# Reading a tryptophan-centred site: a minibinder against a CinA family protein

The most distinctive residue of this site is W85, a tryptophan on a helix of the target, a CinA family protein from Chloroflexota. Around it the target's helices offer hydrophobic L81, aromatic Y72, acidic E78 and E82, and basic K77. Beside them runs a strand, N126, A127, Y128 and W129, whose backbone can pair with a strand from a binder.

Target sequence: MEQVSIENRVAKLLLEKGLTLSISESCTGGLLGHRLTDVAGSSGFFAGGVTAYSYDAKEKVLKIKRRALETYASVSKEIALEMAWAAQTLFASDCALAITGIAGPGGNKPGKPVGLTYIALTTPTNAYWQKHIWQGDRASNKQQSVEAALVFLEAMIK

The binder was a 72-residue minibinder.

Starting sequence: MAKKKKFKYRIRFESEAFNENGKAVRVENDEVESSEDDLEKVLRELQKESEEFFALFGFAKVKVKIVEVERL

In silico complex, binder last:
């Protein structure tokens, strides 16, 4: 039996539970939103998303305080959580996913290697996060981040 | 204290940040690994860290509770 894609499984769960989803992406550049909108009928759950690539975009569009960005840097659990809460607020969605990371080939810093990625999920009642260090090239790291975000959402709303 | 053992614990906790009306508007679930077996000390440290985190987002009232402890 052929496996249903993660996007379709997540869409089914969100629709069955009457939950809406928004997203905030950095390193994935819109790929998460692309995968979600590949699902026919995605307008039934998908409220929208923001690609907040720069510090300025995180501050000006997502309203993340500059001091927090300076304290934690953009690739951190703290900023991933705030990116998800910001999307949830901006779109008035039930759930939000956020992804921030270093897809490579460069961009690494002390303590923050290439492939480092934080994923945050907010629900109506809680927030959660994951840390990953992907071992692929830039394209593969972006795909792994999107896949992991969708799997995380599925696990947490089941 | 007859014997010191080096145990690691996975400690799951919930942090709540409250608005001025006393409603929890940010609720985070997280975990840490720790070799500290004094749970009151762990809770005080988690409380302090959560207060510092949420202060950067404008929250003055934060409550942390430990929800699960697992010895590894």
């Amino acid at each position: 039996m052929e496996q249903v894609s993660i996007e379709n499984r997540v869409a089914k769960l969100l629709l069955e539970k009457g939950l809406t989803l928004s997203i905030s992406e950095s390193c994935t550049g819109g790929l998460l939103g692309h995968r979600l909108t590949d699902v026919a009928g995605s307008s039934g759950f998908f409220a929208g998303g923001v690609t907040a690539y720069s510090y300025d975009a995180k501050e000006k569009v997502l309203k993340i305080k500059r001091r927090a960005l300076e304290t934690y840097a953009s690739v951190s659990k703290e900023i991933a959580l705030e990116m998800a809460w910001a999307a949830q607020t901006l779109f008035a969605s039930d759930c939000a996913l956020a992804i921030t990371g270093i897809a490579g080939p460069g961009g690494n810093k002390p303590g923050k290697p290439v492939g480092l990625t934080y994923i945050a999920l907010t629900t109506p009642t809680n927030a959660y996060w994951q840390k990953h260090i992907w071992q692929g090239d830039r394209a593969s790291n972006k795909q792994q981040s999107v896949e992991a975000a969708l799997v995380f959402l599925e696990a947490m709303i089941k | 204290m007859a014997k010191k053992k080096k145990f690691k614990y996975r400690i799951r906790f919930e942090s709540e940040a409250f608005n001025e009306n006393g409603k929890a508007v940010r609720v985070e679930n997280d975990e840490v690994e720790s070799s500290e077996d004094d749970l009151e000390k762990v809770l005080r440290e988690l409380q302090k860290e959560s207060e510092e985190f949420f202060a950067l987002f404008g929250f003055a009232k934060v409550k942390v509770k430990i929800v699960e402890v697992e010895r590894l």

It met the target with two elements. On its second strand, V27 and N29 paired with the backbone of target A127, N29 also hydrogen-bonded to N126, R26 formed a salt bridge with E82 and lay against W85, E28 touched L81, and D30 formed a salt bridge with K77 and reached W129. On its first helix, F53, F54, L56 and F57 covered W85, Y72 and their neighbours.

All structures and binding outcomes here are model predictions, and experiments might show something different. Each variant is compared with the working design, the best found up to that point.

## R to L at position 26, with F to L at position 54

The modeled complex suggested that R to L at position 26 and F to L at position 54, together, loosened binding to the target greatly, so the working design stayed as it was. R26 had paired with target E82 and lain against W85, which F54 also touched. The variant had no reliable predicted placement, so its new contacts cannot be read. A likely reason is that leucine offers neither arginine's charge nor phenylalanine's aromatic ring, though the two losses cannot be separated.

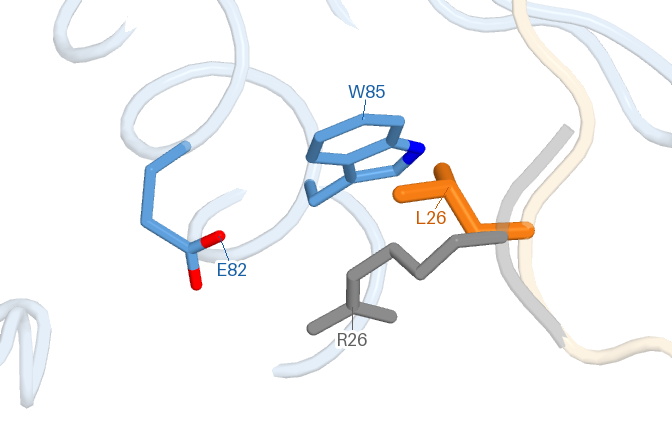
R26L in the binder, laid onto the earlier design's pose, near target E82 and W85; the old side chain is gray, the new one orange and the target's residues blue. In every panel, a dashed line is a polar contact in that particular model; the description keeps to bonds found in a majority of the models.

## E to Q at position 28, with D to M at position 30

With E to Q at position 28 and D to M at position 30 in place, predicted binding was far weaker than for the working design, which was kept. E28 had rested on target L81, while D30 had formed a salt bridge with K77 and a hydrogen bond to W129. No trustworthy pose emerged. Methionine carries no charge to answer the lysine, which may explain part of the loss; the share due to glutamine is unknown.

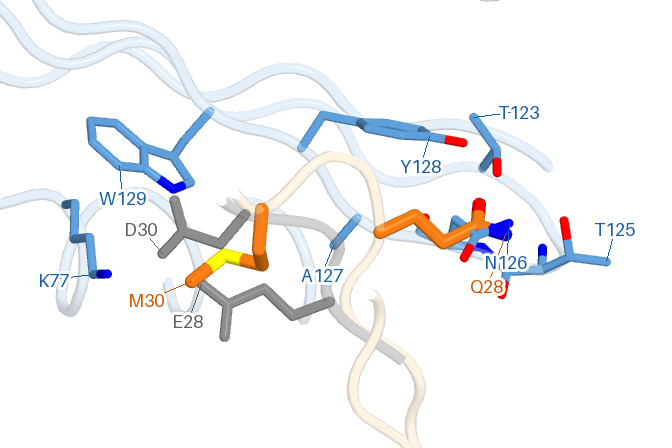
E28Q and D30M, laid onto the earlier design's pose, with target K77, T123, T125, N126, A127, Y128 and W129.

## L to M at position 56

When L to M was applied at position 56, contact with the target was expected to weaken, and the replacement was not carried forward. L56, on the binder's helix, had sat against target R67, T71 and Y72. Methionine is also hydrophobic but longer and more flexible, so a poorer fit is possible. Without a dependable pose, that remains a guess.

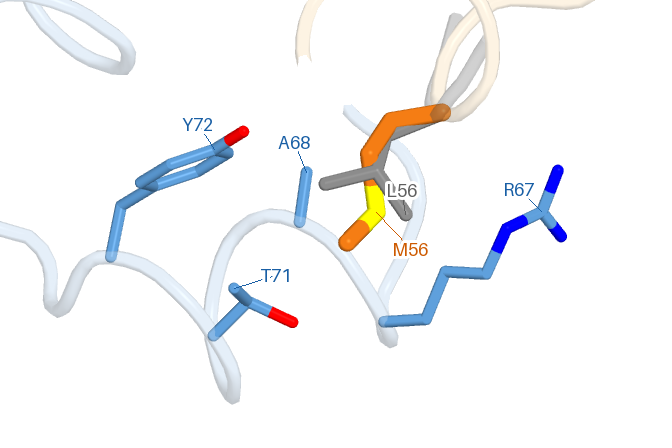
L56M on the binder's helix, with target R67, A68, T71 and Y72.

## R to V at position 26

The modeled complex suggested that R to V at position 26 loosened binding greatly, and the working design stood. This variant isolated the position: the only side chain changed was the one bridging to target E82 and covering W85. Valine is short and uncharged, so it could probably replace neither role. The model gave no clear view of what it touched instead.

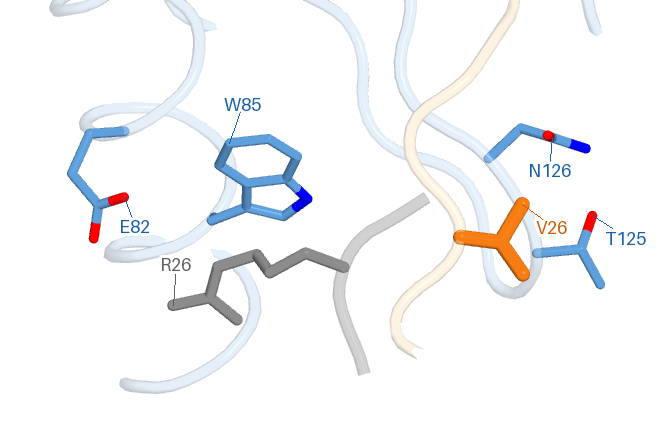
R26V, laid onto the earlier design's pose, with target E82, W85, T125 and N126.

## R to Y at position 26, with F to I at position 53

With R to Y at position 26 and F to I at position 53 in place, predicted binding was far weaker than for the working design, which remained in use. F53 had rested on target Y72, E78 and W85, next to the ground covered by R26. Tyrosine brought a ring but no positive charge for E82, and isoleucine removed a ring facing two aromatic residues. Either change could have contributed, and the binding pose was too uncertain to tell.

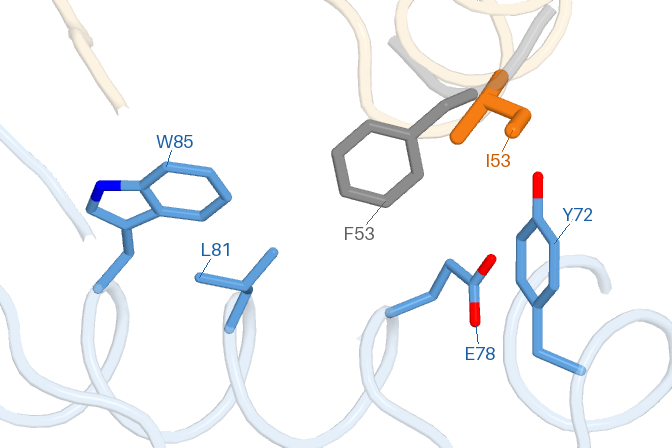
F53I, laid onto the earlier design's pose, with target Y72, E78, L81 and W85.

## N to H at position 29, with E to L at position 52

When N to H at position 29 and E to L at position 52 were applied, contact with the target was predicted to strengthen greatly, and the variant became the working design. H29 kept the hydrogen bond to target N126 and the backbone pairing with A127, and now lay against N126 as well as Y128. Histidine's larger ring probably helped there. L52 made no lasting contact, where E52 had only grazed Y72. V27 gained a backbone bond to T125 and E28 a hydrogen bond to W85, while F54 left W85. The two replacements were never tested apart, so the credit stays shared.

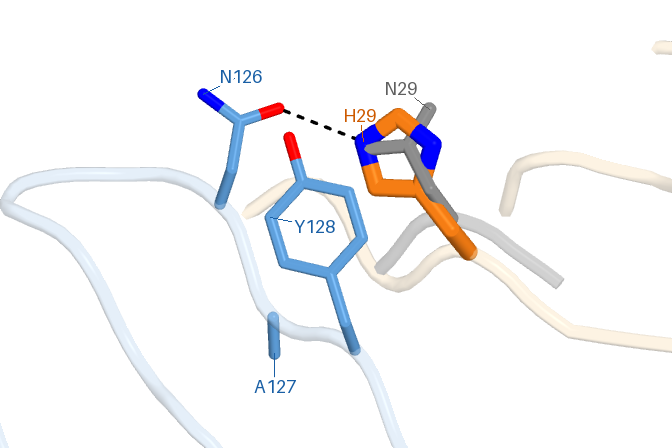
N29H on the binder's strand, with target N126, A127 and Y128.

## R to I at position 26

The modeled complex suggested that R to I at position 26 loosened binding greatly, leaving the working design in place. The arginine still paired with target E82 and covered W85. Isoleucine is bulkier than valine but equally uncharged, so added hydrophobic bulk was apparently no substitute. Again, the replacement's own contacts could not be resolved.

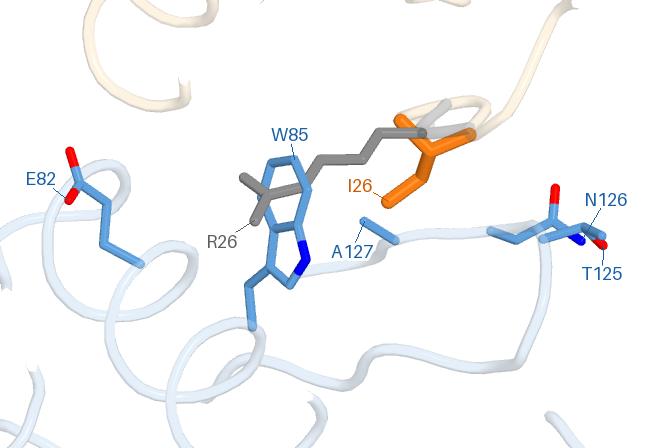
R26I, with target E82, W85, T125, N126 and A127.

## E to I at position 31, with R to A at position 44

With E to I at position 31 and R to A at position 44 in place, predicted binding was far weaker than for the working design, which was retained. E31 had lain against target W129, and its backbone had bonded to K77; R44 had made no lasting contact. The contacts do not explain so large a loss, since isoleucine could in principle also cover a tryptophan. The pose was unresolved, and either replacement might be responsible.

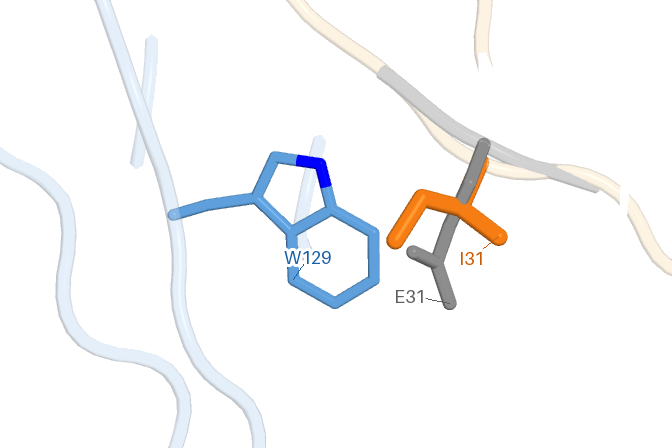
E31I, laid onto the earlier design's pose, with target W129.

## V to S at position 25, with D to Q at position 30

When V to S at position 25 and D to Q at position 30 were applied, contact with the target was expected to weaken greatly, and neither was kept. D30 had formed a salt bridge with target K77 and a hydrogen bond to W129. Glutamine is polar but uncharged, so the loss of that charge pairing is a plausible cause. V25 had made only slight contact with T125, but its part cannot be excluded.

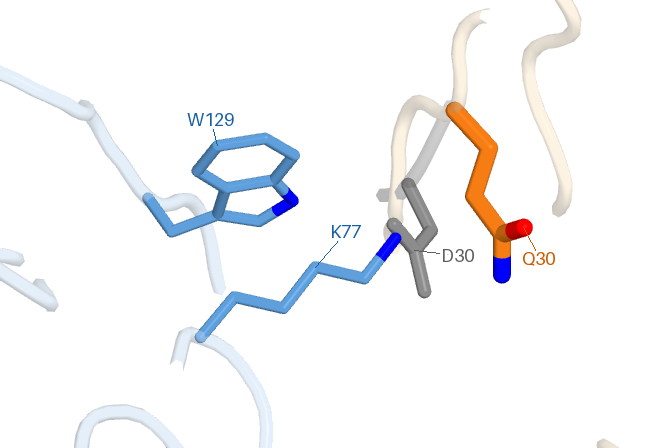
D30Q, laid onto the earlier design's pose, with target K77 and W129.

## V to G at position 25, with E to V at position 31

The modeled complex suggested that V to G at position 25 and E to V at position 31, together, loosened binding greatly, so the working design was unchanged. E31 had covered target W129, a surface valine might also suit. Glycine makes a strand more flexible, which may have mattered more, but no variant separated the two and the predicted pose was unreliable.

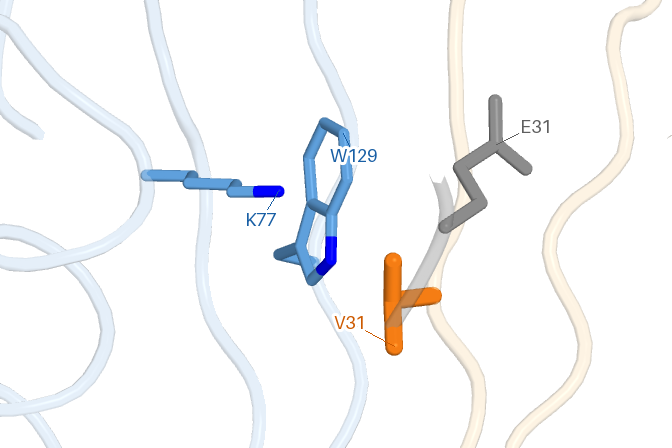
E31V on the binder's strand, with target K77 and W129.

## R to K at position 26

With R to K at position 26 in place, predicted binding was far weaker than for the working design, which kept its arginine. Lysine preserved the positive charge facing target E82, so charge alone was evidently not enough. Arginine's broad, flat end group may suit W85 better, although the lysine's contacts could not be determined.

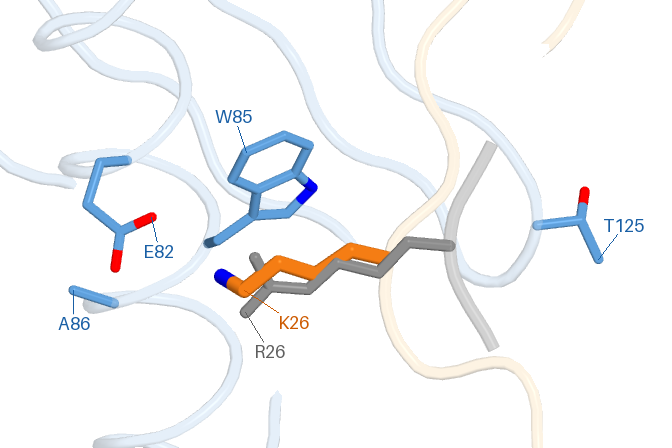
R26K, with target E82, W85, A86 and T125.

## H to D at position 29, with E to P at position 31

When H to D at position 29 and E to P at position 31 were applied, contact with the target was expected to weaken greatly, and the working design stayed. H29 had bonded to target N126, covered Y128 and paired with the backbone of A127. Aspartate lacks the ring, and proline lacks the backbone N–H that strands commonly use for pairing. Either could plausibly have done the damage; no settled pose showed which.

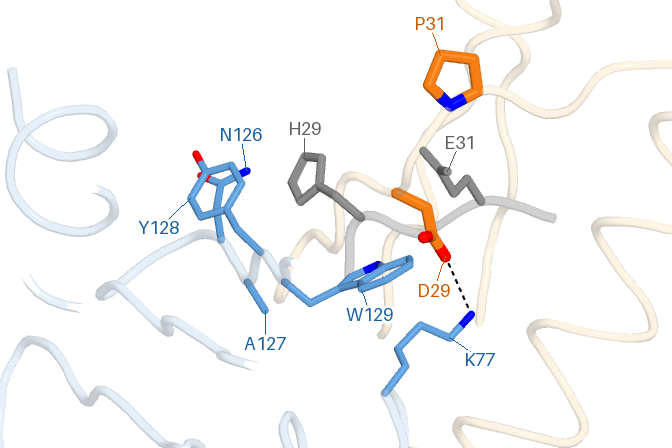
H29D and E31P, with target K77, N126, A127, Y128 and W129.

## E to L at position 28

The modeled complex suggested that E to L at position 28 tightened binding to the target greatly, and the variant became the working design. E28 had touched target L81 and W85 and hydrogen-bonded to W85. L28 lay against L81 and A127 instead, a hydrophobic side chain on hydrophobic neighbours, which probably accounts for some of the gain. F53, F54 and F57 all now rested on W85. R26 gave up its salt bridge with E82, so that bond was not essential to a strong prediction.

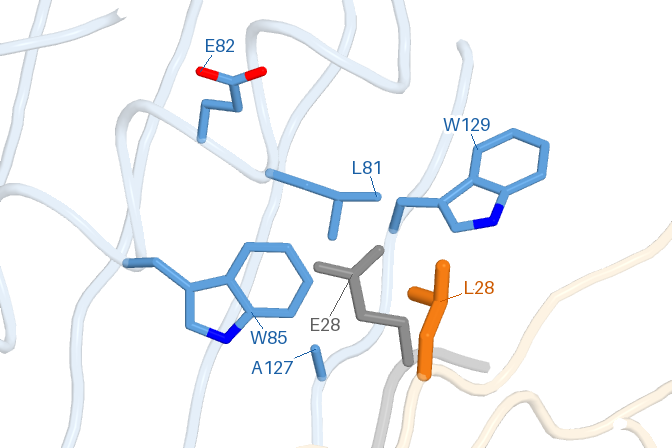
E28L, with target L81, E82, W85, A127 and W129.

## H to V at position 29, with L to M at position 56

With H to V at position 29 and L to M at position 56 in place, predicted binding was about the same as for the working design, which was kept. V29 retained the backbone pairing with target A127 and the contact with N126 and Y128, but lost the side-chain hydrogen bond to N126. M56 reached R67 and T71 as well as A68 and Y72. Gains and losses may have balanced, with R26 regaining E82 while V27 lost its bond to T125.

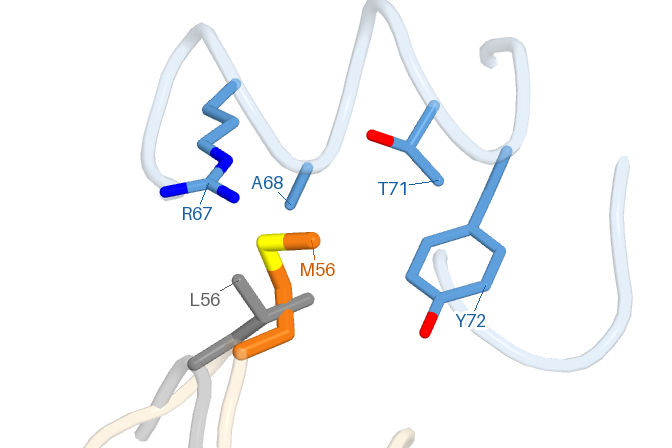
L56M, with target R67, A68, T71 and Y72.

## V to L at position 25, with L to V at position 56

When V to L at position 25 and L to V at position 56 were applied, contact with the target was expected to weaken, and the working design was retained. L25 grazed target P124 and T125 just as V25 had. V56 lost A68 and Y72 and rested only on K65. Valine's shorter side chain probably left that hydrophobic patch less covered, though the pairing prevents firm blame.

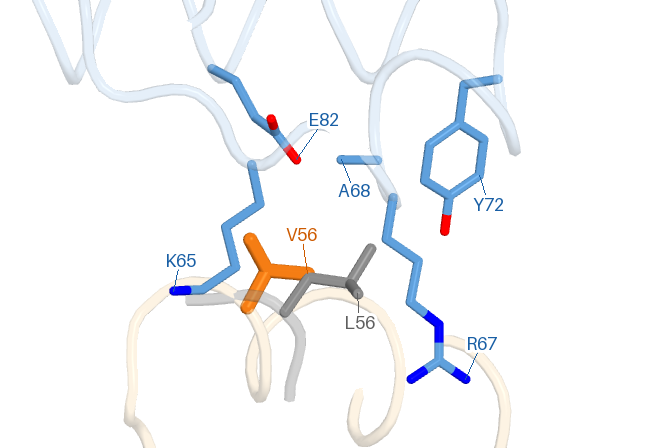
L56V, with target K65, R67, A68, Y72 and E82.

## D to E at position 37

The modeled complex suggested that D to E at position 37 did not change binding to the target, so the working design was not replaced. This loop residue made no lasting contact before or after. Both side chains are acidic, and distance from the interface fits the neutral result.

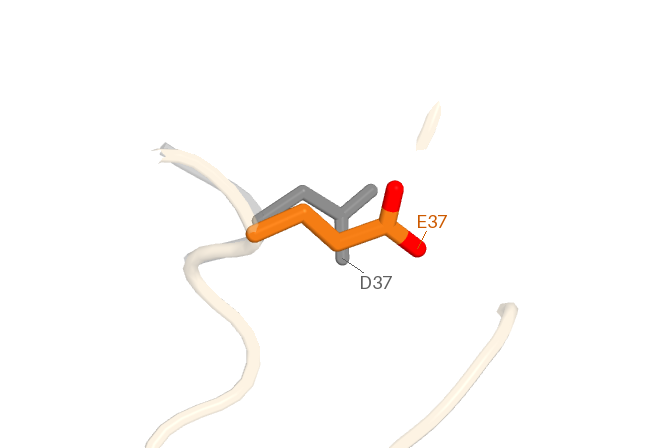
D37E in a binder loop, with no target residue close enough to be drawn.

## E to V at position 31, with F to Q at position 57

With E to V at position 31 and F to Q at position 57 in place, predicted binding was stronger than for the working design, and both replacements were carried forward. V31 still covered target W129, and Q57 still touched E82 and W85. Valine's hydrophobic character and glutamine's polarity beside acidic E82 may each have helped, but neither was isolated. V27 also gained contact with T125, while D30 kept its salt bridge with K77 despite packing less closely against it.

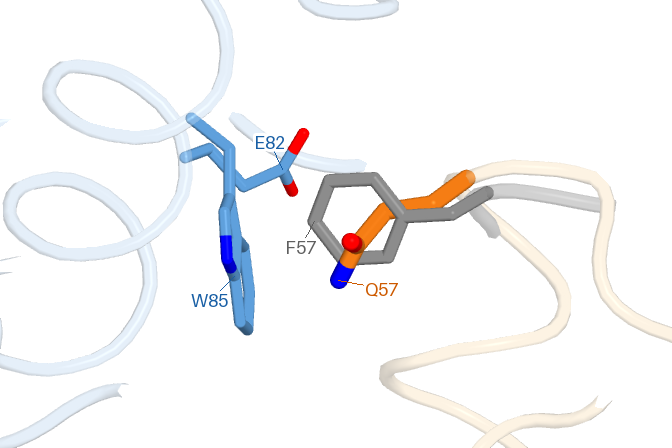
F57Q on the binder's helix, with target E82 and W85.

## The best design

This last variant was the best overall, predicted to bind far more strongly than the start. It carried N29H, E52L, E28L, E31V and F57Q.

Final sequence: MAKKKKFKYRIRFESEAFNENGKAVRVLHDVVESSEDDLEKVLRELQKESELFFALQGFAKVKVKIVEVERL

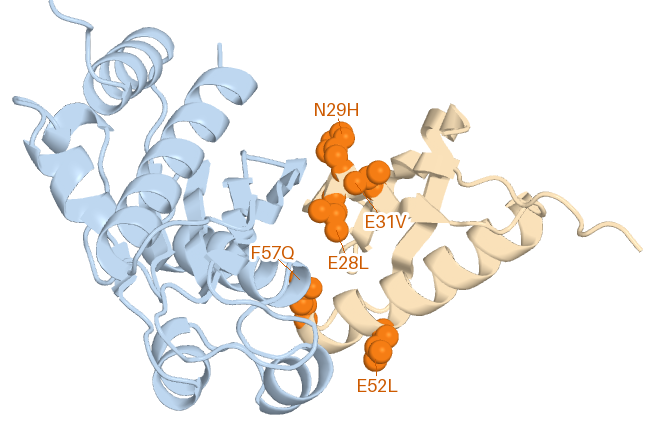
The whole final complex, with the target pale blue, the binder pale orange and the side chains that differ from the start shown as orange spheres.

## What this target wants from a binder

The predictions favor a strand beside target residues 125 to 129 and a helix bearing aromatic and hydrophobic side chains over W85 and Y72.

Position 26 gave the clearest lesson: keep arginine. Leucine, valine, isoleucine, tyrosine and lysine all fared far worse, three of them as single replacements. Its contact with W85 persisted in the best design even without the E82 salt bridge.

Position 28 favors leucine against L81 and A127. Position 29 wants a side chain that covers N126 and Y128 while the backbone pairs with A127; histidine did this, valine was tolerated alongside L56M, and aspartate appeared in a failed pair. Position 30 should probably stay acidic opposite K77, although both tests against it included a second edit. Position 31 can carry valine against W129, but its results depended on its partners and the surrounding design.

On the helix, phenylalanines at 53 and 54 suit W85, though their replacements were tested only in pairs. Position 56 favors leucine; methionine was worse alone in the starting design but neutral beside H29V later. Glutamine at 57 is acceptable near E82. The main things to avoid are losing the arginine at 26 and, more tentatively, the negative charge at 30.